An antibody Fv against a Spartinivicinus anti-sigma factor antagonist

The binder covered a broad, mostly helical surface in the C-terminal half of the target, an anti-sigma factor antagonist from Spartinivicinus. Charged and polar side chains were spread across this surface, with hydrophobic ones among them in the helices and loops, and strand residues contributed at one side.

Target sequence, possibly a single domain of the protein: MGQVFRVSEKHSFYLVKLHFDLDYKTSSPLMLRLNRLLADLNKDLVIDLSTVSYIDSAGLRVLLCLCKLVRGQGRQAFLMGLNSQPYGLIKLTKMAQHFHLIESVEQYYDICSALR

Starting Fv, heavy chain (HC) and light chain (LC): VH: DVQLQESGPSLVKPSQTLSLTCSVTGDSKRITFWSWIRKFPGNRLEYMGYVNRRGWTFYNPSLKSRISITRDTSKNQYYLDLNSVTTEDTATYYCANGALVYWGQGTLVTVSA VL: DIVLTQSPATLSVTPGNSVSLSCRASQSVSNRLHWYQQKSHESPRLLIKFVSERVSGIPSRFSGSGSGTDFTLSINSVETEDFGMYFCQQYMGNLQTFGGGTKLEIK

Computed backbone of the complex, before any changes:
Amino acid sequence: MGQVFRVSEKHSFYLVKLHFDLDYKTSSPLMLRLNRLLADLNKDLVIDLSTVSYIDSAGLRVLLCLCKLVRGQGRQAFLMGLNSQPYGLIKLTKMAQHFHLIESVEQYYDICSALR
Amino acid sequence: DVQLQESGPSLVKPSQTLSLTCSVTGDSKRITFWSWIRKFPGNRLEYMGYVNRRGWTFYNPSLKSRISITRDTSKNQYYLDLNSVTTEDTATYYCANGALVYWGQGTLVTVSA
Amino acid sequence: DIVLTQSPATLSVTPGNSVSLSCRASQSVSNRLHWYQQKSHESPRLLIKFVSERVSGIPSRFSGSGSGTDFTLSINSVETEDFGMYFCQQYMGNLQTFGGGTKLEIK
């Protein structure tokens, strides 16, 4: 798959920005690429979904697996900037309690007490 | 430079809804999550949930469908509703920011017939 | 849910002596473990964040240590203003939880 995503390193976290829908076609290739990336990370992970208009159940499963993987490494993972369809799927499936949902990087710092 | 203040009734009857208000003053723009926490008579603290700027909520599963946290950003006020209360809901209720750094003074609510 | 167990429940100490308060987590919370003090008729006050980082204005007699599941708050040479409740708190998972607290009281 020719999906492009950007990784930016911030002081307290890595920011991964996705630019494509998360569905059954994009999920497995994305998971493989991010597994390799996460093996080298030593900070929290923020996944910027602000330009992702659609996710399905396969995409949701990938997000859950990534969050669990990062937590297994002793880090926290966050979903940022959810649009209405992705947020609606998370709410409909009652999966909100499995994710740290934020609107912006400022909210990351508020939750994590990283403002100092 | 941020202050939070809880207000509401100090006595609520069983089966009624407990309704509290958190008023935020000062540099409120720095708070993006508004949390409710309660302390039971035995000194046990329980995180109840939050609401964020977009109105998105997270609730402690132990409170399930009894809890609602809402906001009125034009008034810098944030609300807790806890439905169908029992004497086990007697506690001191606090509002706080998401990082639990800024806390209100707390308000004691007694649930009694 | 991540359960935090604090011990002892009550700790009686003569001012000037040192104490250690224990917090044990039911699963690893990495370094996402914080300590709060609550004196009578006051709101909780954050003392130490991320296991060992004192918040600005907290006296150096307070220190924290530990990792993973076992954490300790130490108070070297307890002062009379230190009496009150102490809580550990975690925010590794989606639900923040608190320990049952340790009451520090005068002997």
């Amino acid at each position: 798959m020719g999906q492009v995503f950007r990784v930016s390193e911030k002081h307290s976290f890595y920011l991964v920005k996705l630019h494509f829908d998360l569905d059954y076609k994009t999920s497995s290739p994305l998971m493989l690429r991010l597994n390799r990336l996460l093996a080298d990370l030593n900070k929290d992970l923020v996944i910027d979904l602000s330009t992702v208009s659609y996710i399905d159940s396969a995409g949701l499963r990938v997000l859950l697996c990534l969050c669990k993987l990062v937590r297994g490494q002793g880090r926290q993972a966050f979903l940022m900037g959810l649009n209405s369809q992705p947020y609606g799927l998370i709410k409909l499936t009652k999966m909100a309690q499995h994710f740290h949902l934020i609107e912006s990087v400022e909210q990351y710092y508020d939750i994590c007490s990283a403002l100092r | 430079d941020v202050q939070l203040q809880e207000s509401g009734p100090s006595l609520v009857k069983p089966s009624q809804t407990l309704s509290l208000t958190c008023s935020v003053t000062g540099d409120s723009k720095r708070i993006t999550f508004w949390s409710w926490i309660r302390k039971f008579p035995g000194n046990r603290l329980e995180y109840m949930g939050y609401v964020n700027r977009r109105g998105w909520t997270f609730y402690n599963p132990s409170l399930k469908s009894r809890i609602s946290i809402t906001r009125d950003t034009s008034k810098n006020q944030y609300y807790l509703d806890l439905n169908s209360v029992t004497t086990e809901d007697t506690a001191t209720y606090y509002c706080a920011n998401g990082a639990l750094v800024y806390w209100g003074q707390g308000t004691l609510v007694t649930v009694s017939a | 849910d991540i359960v935090l167990t604090q011990s002892p429940a009550t700790l009686s100490v003569t001012p000037g002596n040192s104490v250690s308060l224990s917090c044990r987590a039911s699963q690893s919370v990495s370094n996402r473990l914080h300590w709060y003090q609550q004196k009578s008729h006051e709101s909780p006050r954050l003392l130490i964040k991320f296991v060992s980082e004192r918040v600005s204005g907290i006296p150096s007699r307070f220190s924290g240590s530990g990792s993973g599941t076992d954490f300790t708050l130490s108070i070297n040479s307890v002062e009379t203003e230190d009496f009150g409740m102490y809580f550990c708190q975690q925010y590794m998972g989606n639900l923040q939880t608190f320990g049952g607290g340790t009451k520090l009281e005068i002997k």

Residues are numbered sequentially along each chain, with no antibody numbering scheme, and binder residues carry HC or LC. All structures and effects reported here came from computational prediction, and none was measured.

In the starting model, HC CDR-H1 lay against target Gln107, Asp110 and Ile111, while CDR-H2 covered target Leu82, Tyr87, Gln97, Leu101 and Glu103. The LC loops reached target Asp44, Arg71, Gln76, His100 and Ser113. Each variant was built on the current lead, initially this starting Fv, and compared with it.

Variant 1. From what the model said, LC K49E likely diminished binding severely. LC Lys49, a framework residue just before CDR-L2, had only grazed target Ser113 and Arg116. Glutamate might have seemed a natural partner for that arginine, but the variant could not be placed on the target with confidence. Such faint original contacts did not explain so large an effect, and the starting Fv remained the current lead.

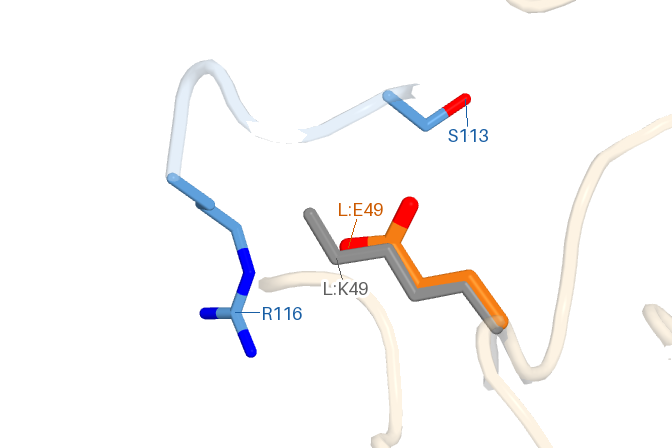
LC K49E near target Ser113 and Arg116, with the variant laid onto the earlier design's pose, the old side chain in gray, the new one in orange and target residues in blue. The close-ups each come from a single predicted structure, whose polar contacts are dashed; a bond that most other predictions lack is treated as absent in the text.

Variant 2. The sequence containing HC A99N + LC N94S was predicted to bind the target more tightly. In CDR-H3, HC Ala99 had brushed target Asp110, Ile111 and Ser113, whereas asparagine hydrogen-bonded to the Asp110 backbone. In CDR-L3, LC Asn94 had bonded to target His100 and the backbone of Gln97 and His98. The smaller serine made backbone-to-backbone bonds with target Gln97 and Phe99, plus a side-chain bond to the Phe99 backbone. LC Met92, LC Leu95 and HC Thr57 also gained bonds through their backbones, although HC Thr32 lost one to target Asp110. CDR-L3 may have settled closer to the target's main chain, but neither swap was tested alone, so the credit could not be divided. Both entered the current lead.

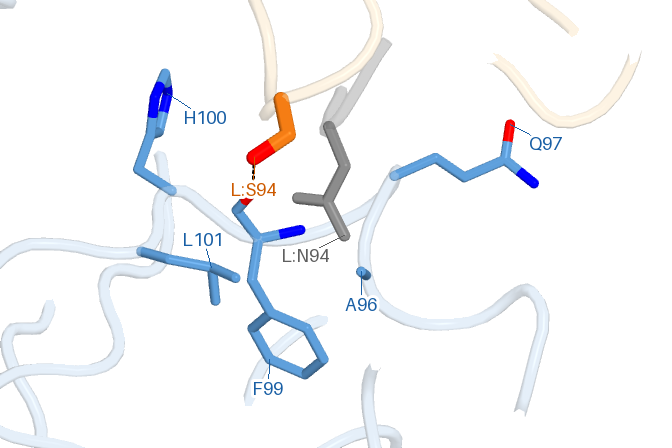
LC N94S beside target Ala96, Gln97, Phe99, His100 and Leu101, with the old binder laid onto the new pose.

Variant 3. After HC F58Y, the binder was expected to bind much more loosely. HC Phe58 in CDR-H2 had rested on target Ala96 and Gln97, and tyrosine kept only the Gln97 contact. The backbone bonds from HC Thr57 to target Tyr87 and from LC Met92 to target His100 disappeared, despite some new contacts elsewhere. Tyrosine adds just a hydroxyl, which suggested that a polar group with no bonding partner was unwelcome beside the alanine's methyl group. The swap was dropped.

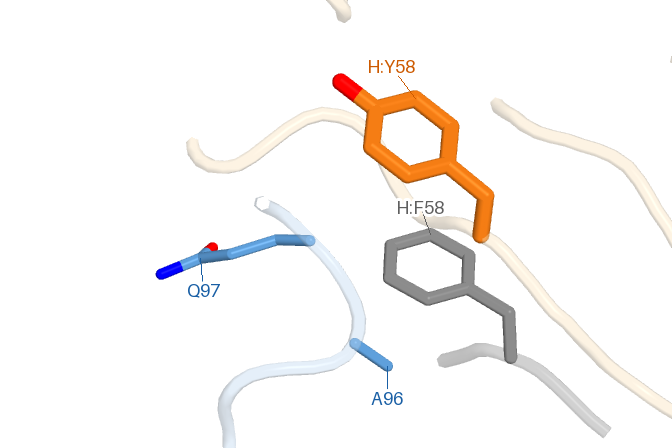
HC F58Y beside target Ala96 and Gln97.

Variant 4. With mutant HC F33W, predicted target binding was roughly preserved. HC Phe33 in CDR-H1 had contacted target Ile111, and the larger indole reached Gln107 as well. However, neighboring HC Thr32 gave up its own contact with Gln107, and LC Leu95 lost its backbone bond to target Gln97. The gain and the losses may have cancelled, and the current lead stayed unchanged.

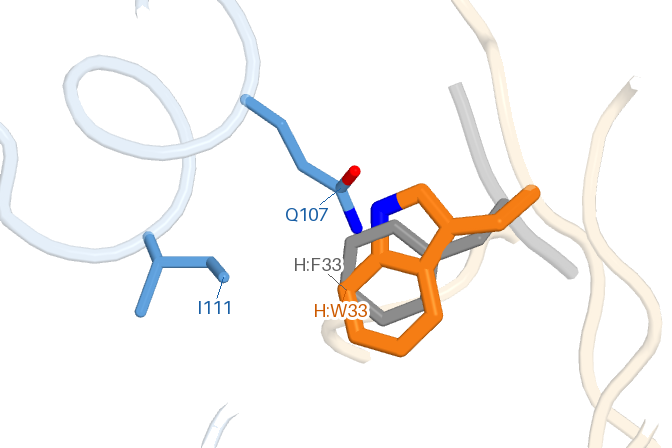
HC F33W beside target Gln107 and Ile111.

Variant 5. According to the model, HC Y50W likely enhanced binding. HC Tyr50, at the start of CDR-H2, had scarcely reached target Leu101, while tryptophan packed against it. No other contact changed. The broader ring system probably filled a gap over the leucine, burying nonpolar surface without disturbing its neighbors. This variant became the current lead.

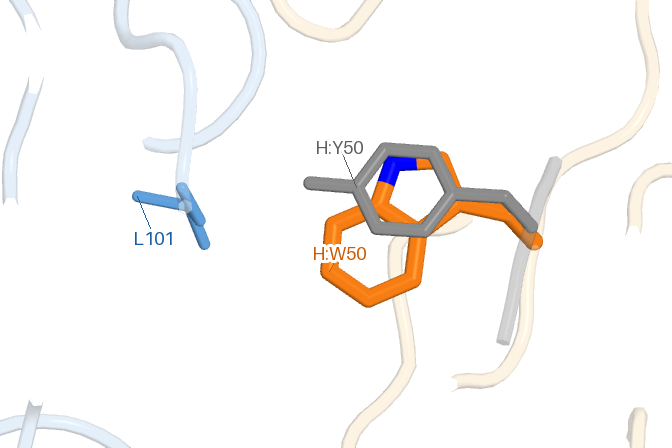
HC Y50W beside target Leu101.

Variant 6. The sequence containing LC M92D was predicted to bind the target more loosely. LC Met92 in CDR-L3 had lain against target Arg71 and Gln76, with its backbone bonded to both and to His100. Aspartate formed a salt bridge with Arg71 and a side-chain bond to Gln76, but those backbone bonds were gone. So were the bonds from HC Thr57 to target Tyr87 and from LC Ser30 to target Gly74, along with the contact between LC Phe50 and target Ser113. In this background, the charge pair apparently did not repay the losses, and the swap was not kept.

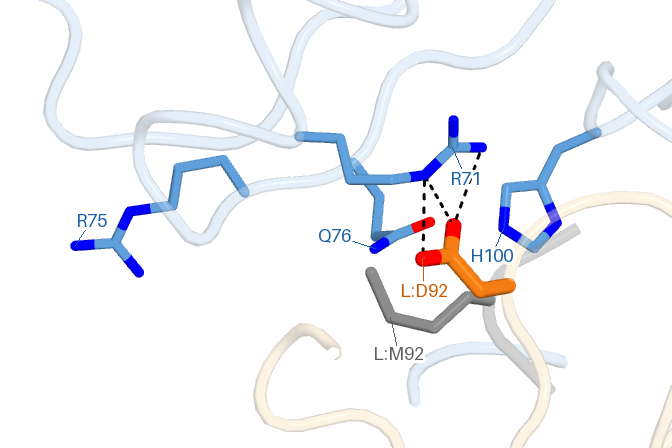
LC M92D among target Arg71, Arg75, Gln76 and His100.

Variant 7. After HC F33W, now on a lead carrying HC Trp50, the binder was predicted to bind tighter. Here HC Phe33 had touched only target Gln107, and tryptophan again spanned both Gln107 and Ile111. Unlike in variant 4, nothing was lost elsewhere, and LC Lys49 gained a hydrogen bond to target Ser113. The indole seemed well sized to cover both helix residues, with a benefit that depended on the surrounding interface. The swap joined the current lead.

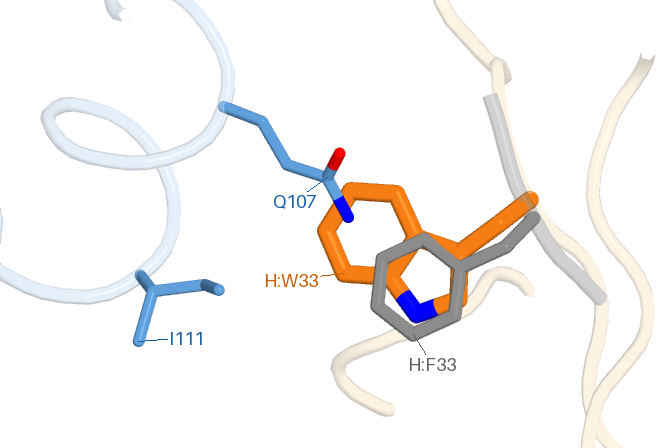
HC F33W with target Gln107 and Ile111.

Variant 8. With mutant HC W56V + HC F58E, predicted target binding was greatly diminished. HC Trp56 had hydrogen-bonded to the backbone of target Leu82 and lain against Ser84 and Tyr87, while HC Phe58 had covered target Ala96 and Gln97. The model found no reliable arrangement for the new complex. Stripping two aromatic rings from CDR-H2 and putting a charge at one site plausibly removed much of the loop's grip, though this variant could not show which swap mattered more. Neither was kept.

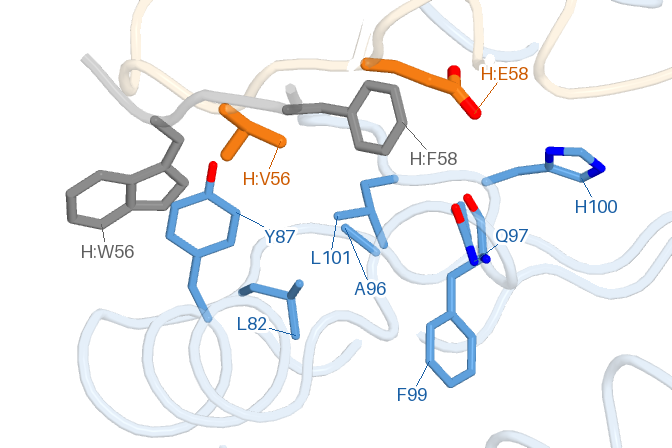
HC W56V + HC F58E with target Leu82, Tyr87, Ala96, Gln97, Phe99, His100 and Leu101.

Variant 9. The model indicated that LC R32L likely had little or no effect on binding. LC Arg32 in CDR-L1 had made a salt bridge with target Asp44 and had both bonded to and leaned on Gln76. Leucine retained only the packing against Gln76. LC Phe50 picked up target Ile111, LC Glu53 replaced LC Lys49 as the partner of target Ser113, and LC Met92 lost its backbone bond to Gln76. The salt bridge therefore looked dispensable, perhaps because nearby contacts compensated. The current lead kept its arginine.

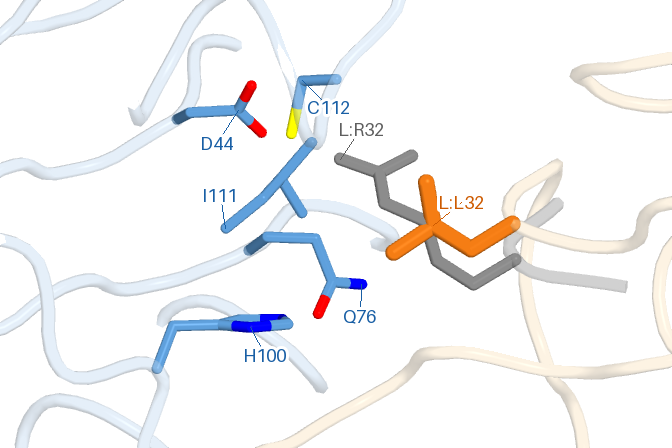
LC R32L among target Asp44, Gln76, His100, Ile111 and Cys112.

Variant 10. The sequence containing LC Y91W was expected to bind the target far more loosely. LC Tyr91 in CDR-L3 had packed against target His100 and Ile111. Tryptophan kept both contacts and added backbone bonds to target Gln76 and His100, so the local picture did not account for the drop. The one loss was on the other chain, where HC Trp56 no longer bonded to target Leu82. The extra bulk may have shifted how the whole Fv sat, and the swap was rejected.

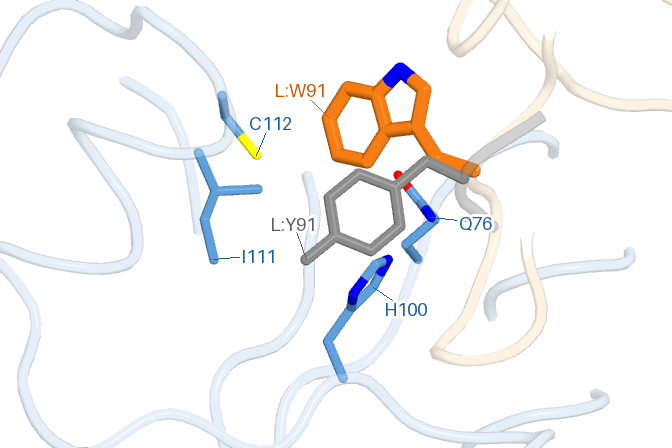
LC Y91W among target Gln76, His100, Ile111 and Cys112.

Variant 11. After LC M92D, this time with HC Trp33 present, the binder was predicted to bind tighter. Where methionine had packed against target Arg71 and Gln76, aspartate again made a salt bridge to the first and a hydrogen bond to the second. In contrast to variant 6, it kept the backbone bond to target His100 and the packing on Gln76, and HC Thr57 lost nothing. HC Asn52, HC Pro61 and LC Phe50 gained contacts with target Glu103, Gln97 and Ile111, respectively, while LC Ser30, Arg32 and Lys49 each lost one. A carboxylate suits an arginine and an amide, but it appeared to pay only when the surrounding bonds survived. This variant became the current lead.

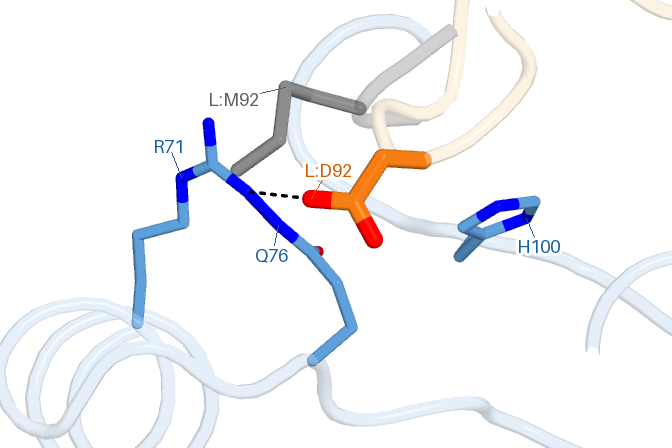
LC M92D with target Arg71, Gln76 and His100.

Variant 12. With mutant HC F58N, modelled target binding was sharply diminished. HC Phe58 had sat on target Ala96, whereas the short, polar asparagine held no lasting contact with the target. The losses spread through CDR-H2: HC Trp50 left target Leu101, HC Trp56 lost its bond to Leu82, and HC Thr57 lost one to Tyr87. New contacts from HC Trp33 and HC Arg54 did not make up for them. The phenyl ring probably helped to seat the whole loop, and it was retained.

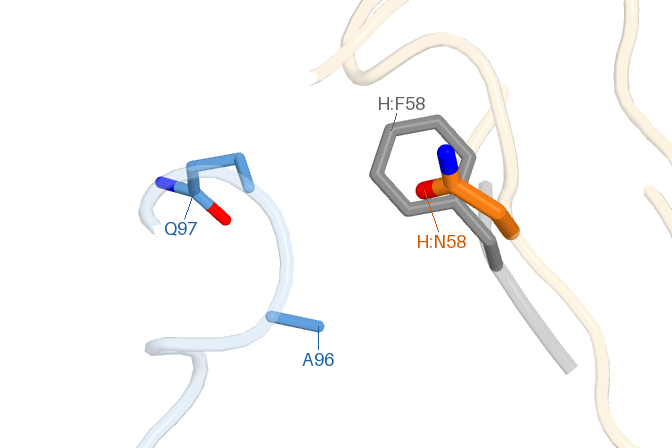
HC F58N beside target Ala96 and Gln97.

Variant 13. From what the model said, HC W56I likely diminished binding by a wide margin. Isoleucine still touched target Tyr87, but it lacked tryptophan's reach to Ser84 and the ring NH needed to bond to the Leu82 backbone. Adjacent HC Thr57 also lost both of its bonds to target Lys91. Hydrophobic character alone seemed insufficient here, consistent with the valine in variant 8. The current lead stood.

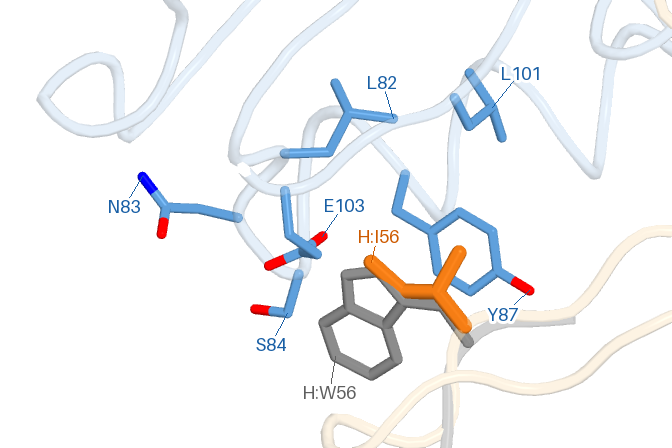
HC W56I among target Leu82, Asn83, Ser84, Tyr87, Leu101 and Glu103.

Variant 14. The sequence containing HC F58Y, retried on the current lead, was predicted to bind far more loosely. Where phenylalanine had covered target Ala96, tyrosine made no stable contact at all. As with asparagine, bonds from HC Trp56 to target Leu82 and from HC Thr57 to Tyr87 were lost, and HC Pro61 also left target Gln97. A similar result in two backgrounds strengthened the inference that this site disfavored polar groups, even on an aromatic ring. The swap was dropped again.

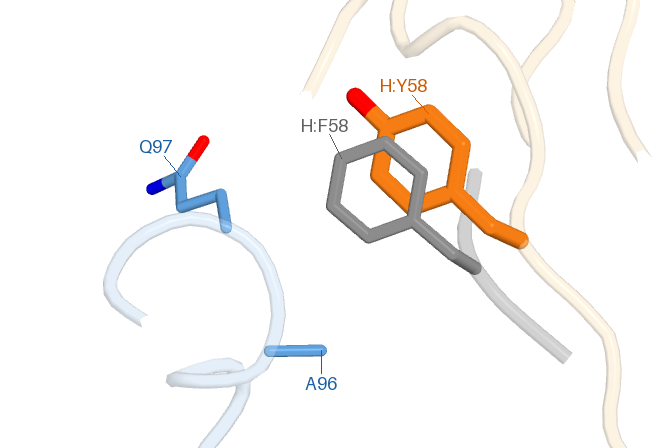
HC F58Y with target Ala96 and Gln97.

Variant 15. After HC N99R, the binder was expected to bind much more loosely. Arginine kept asparagine's hydrogen bond to the backbone of target Asp110 and added packing against that residue, but formed no salt bridge with it. Meanwhile, HC Trp56 lost its bond to target Leu82, and HC Thr57 lost bonds to Tyr87 and Lys91. The long side chain in this short CDR-H3 may have pushed CDR-H2 out of position. Asparagine was kept.

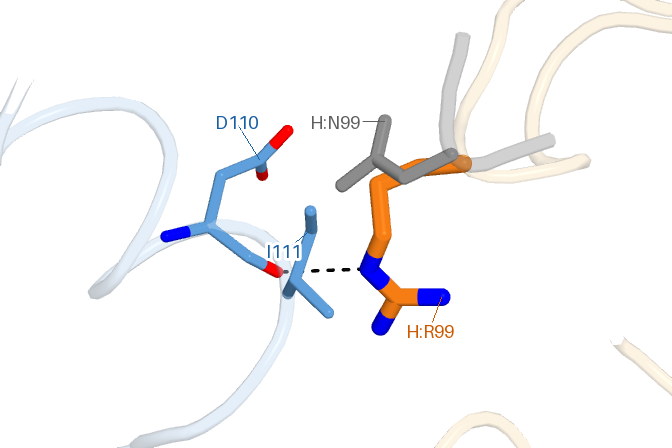
HC N99R beside target Asp110 and Ile111.

Variant 16. With mutant HC F58R + LC N31R, predicted target binding was heavily diminished. HC Phe58 had covered target Ala96, and LC Asn31 in CDR-L1 had only skimmed target Cys112. With both arginines present, the model gave no trustworthy complex. Loss of the phenyl ring could have been enough, given the other swaps at HC position 58, but the effect of LC N31R alone remained unknown. Neither swap was carried forward.

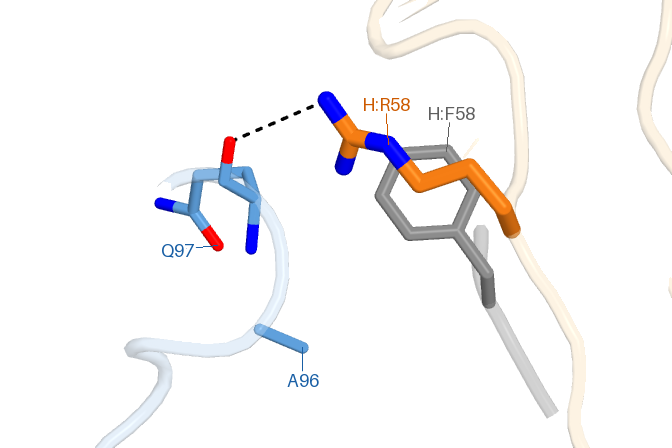
HC F58R beside target Ala96 and Gln97.

The best design overall was variant 11, which carried HC F33W + HC Y50W + HC A99N + LC M92D + LC N94S. It was predicted to bind far better than the starting Fv, and its interface was modelled with confidence.

Final Fv: VH: DVQLQESGPSLVKPSQTLSLTCSVTGDSKRITWWSWIRKFPGNRLEYMGWVNRRGWTFYNPSLKSRISITRDTSKNQYYLDLNSVTTEDTATYYCANGNLVYWGQGTLVTVSA VL: DIVLTQSPATLSVTPGNSVSLSCRASQSVSNRLHWYQQKSHESPRLLIKFVSERVSGIPSRFSGSGSGTDFTLSINSVETEDFGMYFCQQYDGSLQTFGGGTKLEIK

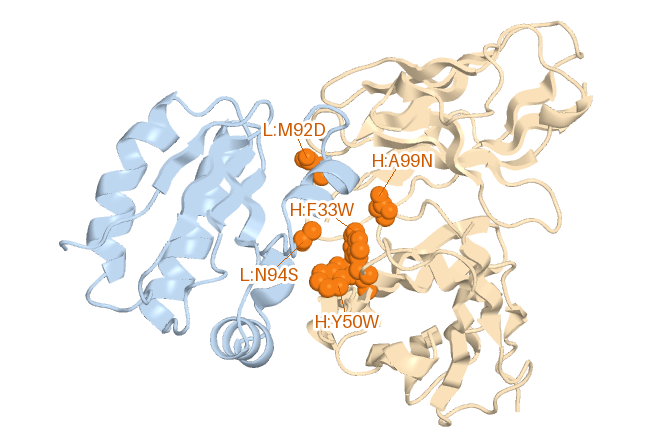
The whole final complex, with the target in pale blue, the binder in pale orange and the side chains that differ from the start as orange spheres.

The predictions favored an aromatic CDR-H2 as the anchor on this target: HC Trp50 against Leu101, HC Trp56 lying on Ser84 and Tyr87 and bonded to the Leu82 backbone, and HC Phe58 over Ala96. Between the last two, HC Thr57 bonded to target Tyr87 and Lys91. Loss of bonds from HC Trp56 or Thr57 recurred in the poorer variants, even when the swap lay elsewhere.

Around that anchor, the predictions favored tryptophan at HC 33 across target Gln107 and Ile111, and tyrosine at LC 91 against His100 and Ile111. Small polar residues at HC 99 and LC 94, tested as a pair, suited the target backbone at Asp110 and Gln97. Aspartate at LC 92 suited target Arg71 and Gln76, but helped only once HC Trp33 was present, which in turn helped only with HC Trp50. LC 32 tolerated either arginine or leucine.

The changes to avoid, by the same predictions, were polar or charged groups at HC 58, smaller aliphatic residues at HC 56, arginine at HC 99, tryptophan at LC 91 and glutamate at LC 49. A new local contact tended to help only when the rest of the interface stayed seated.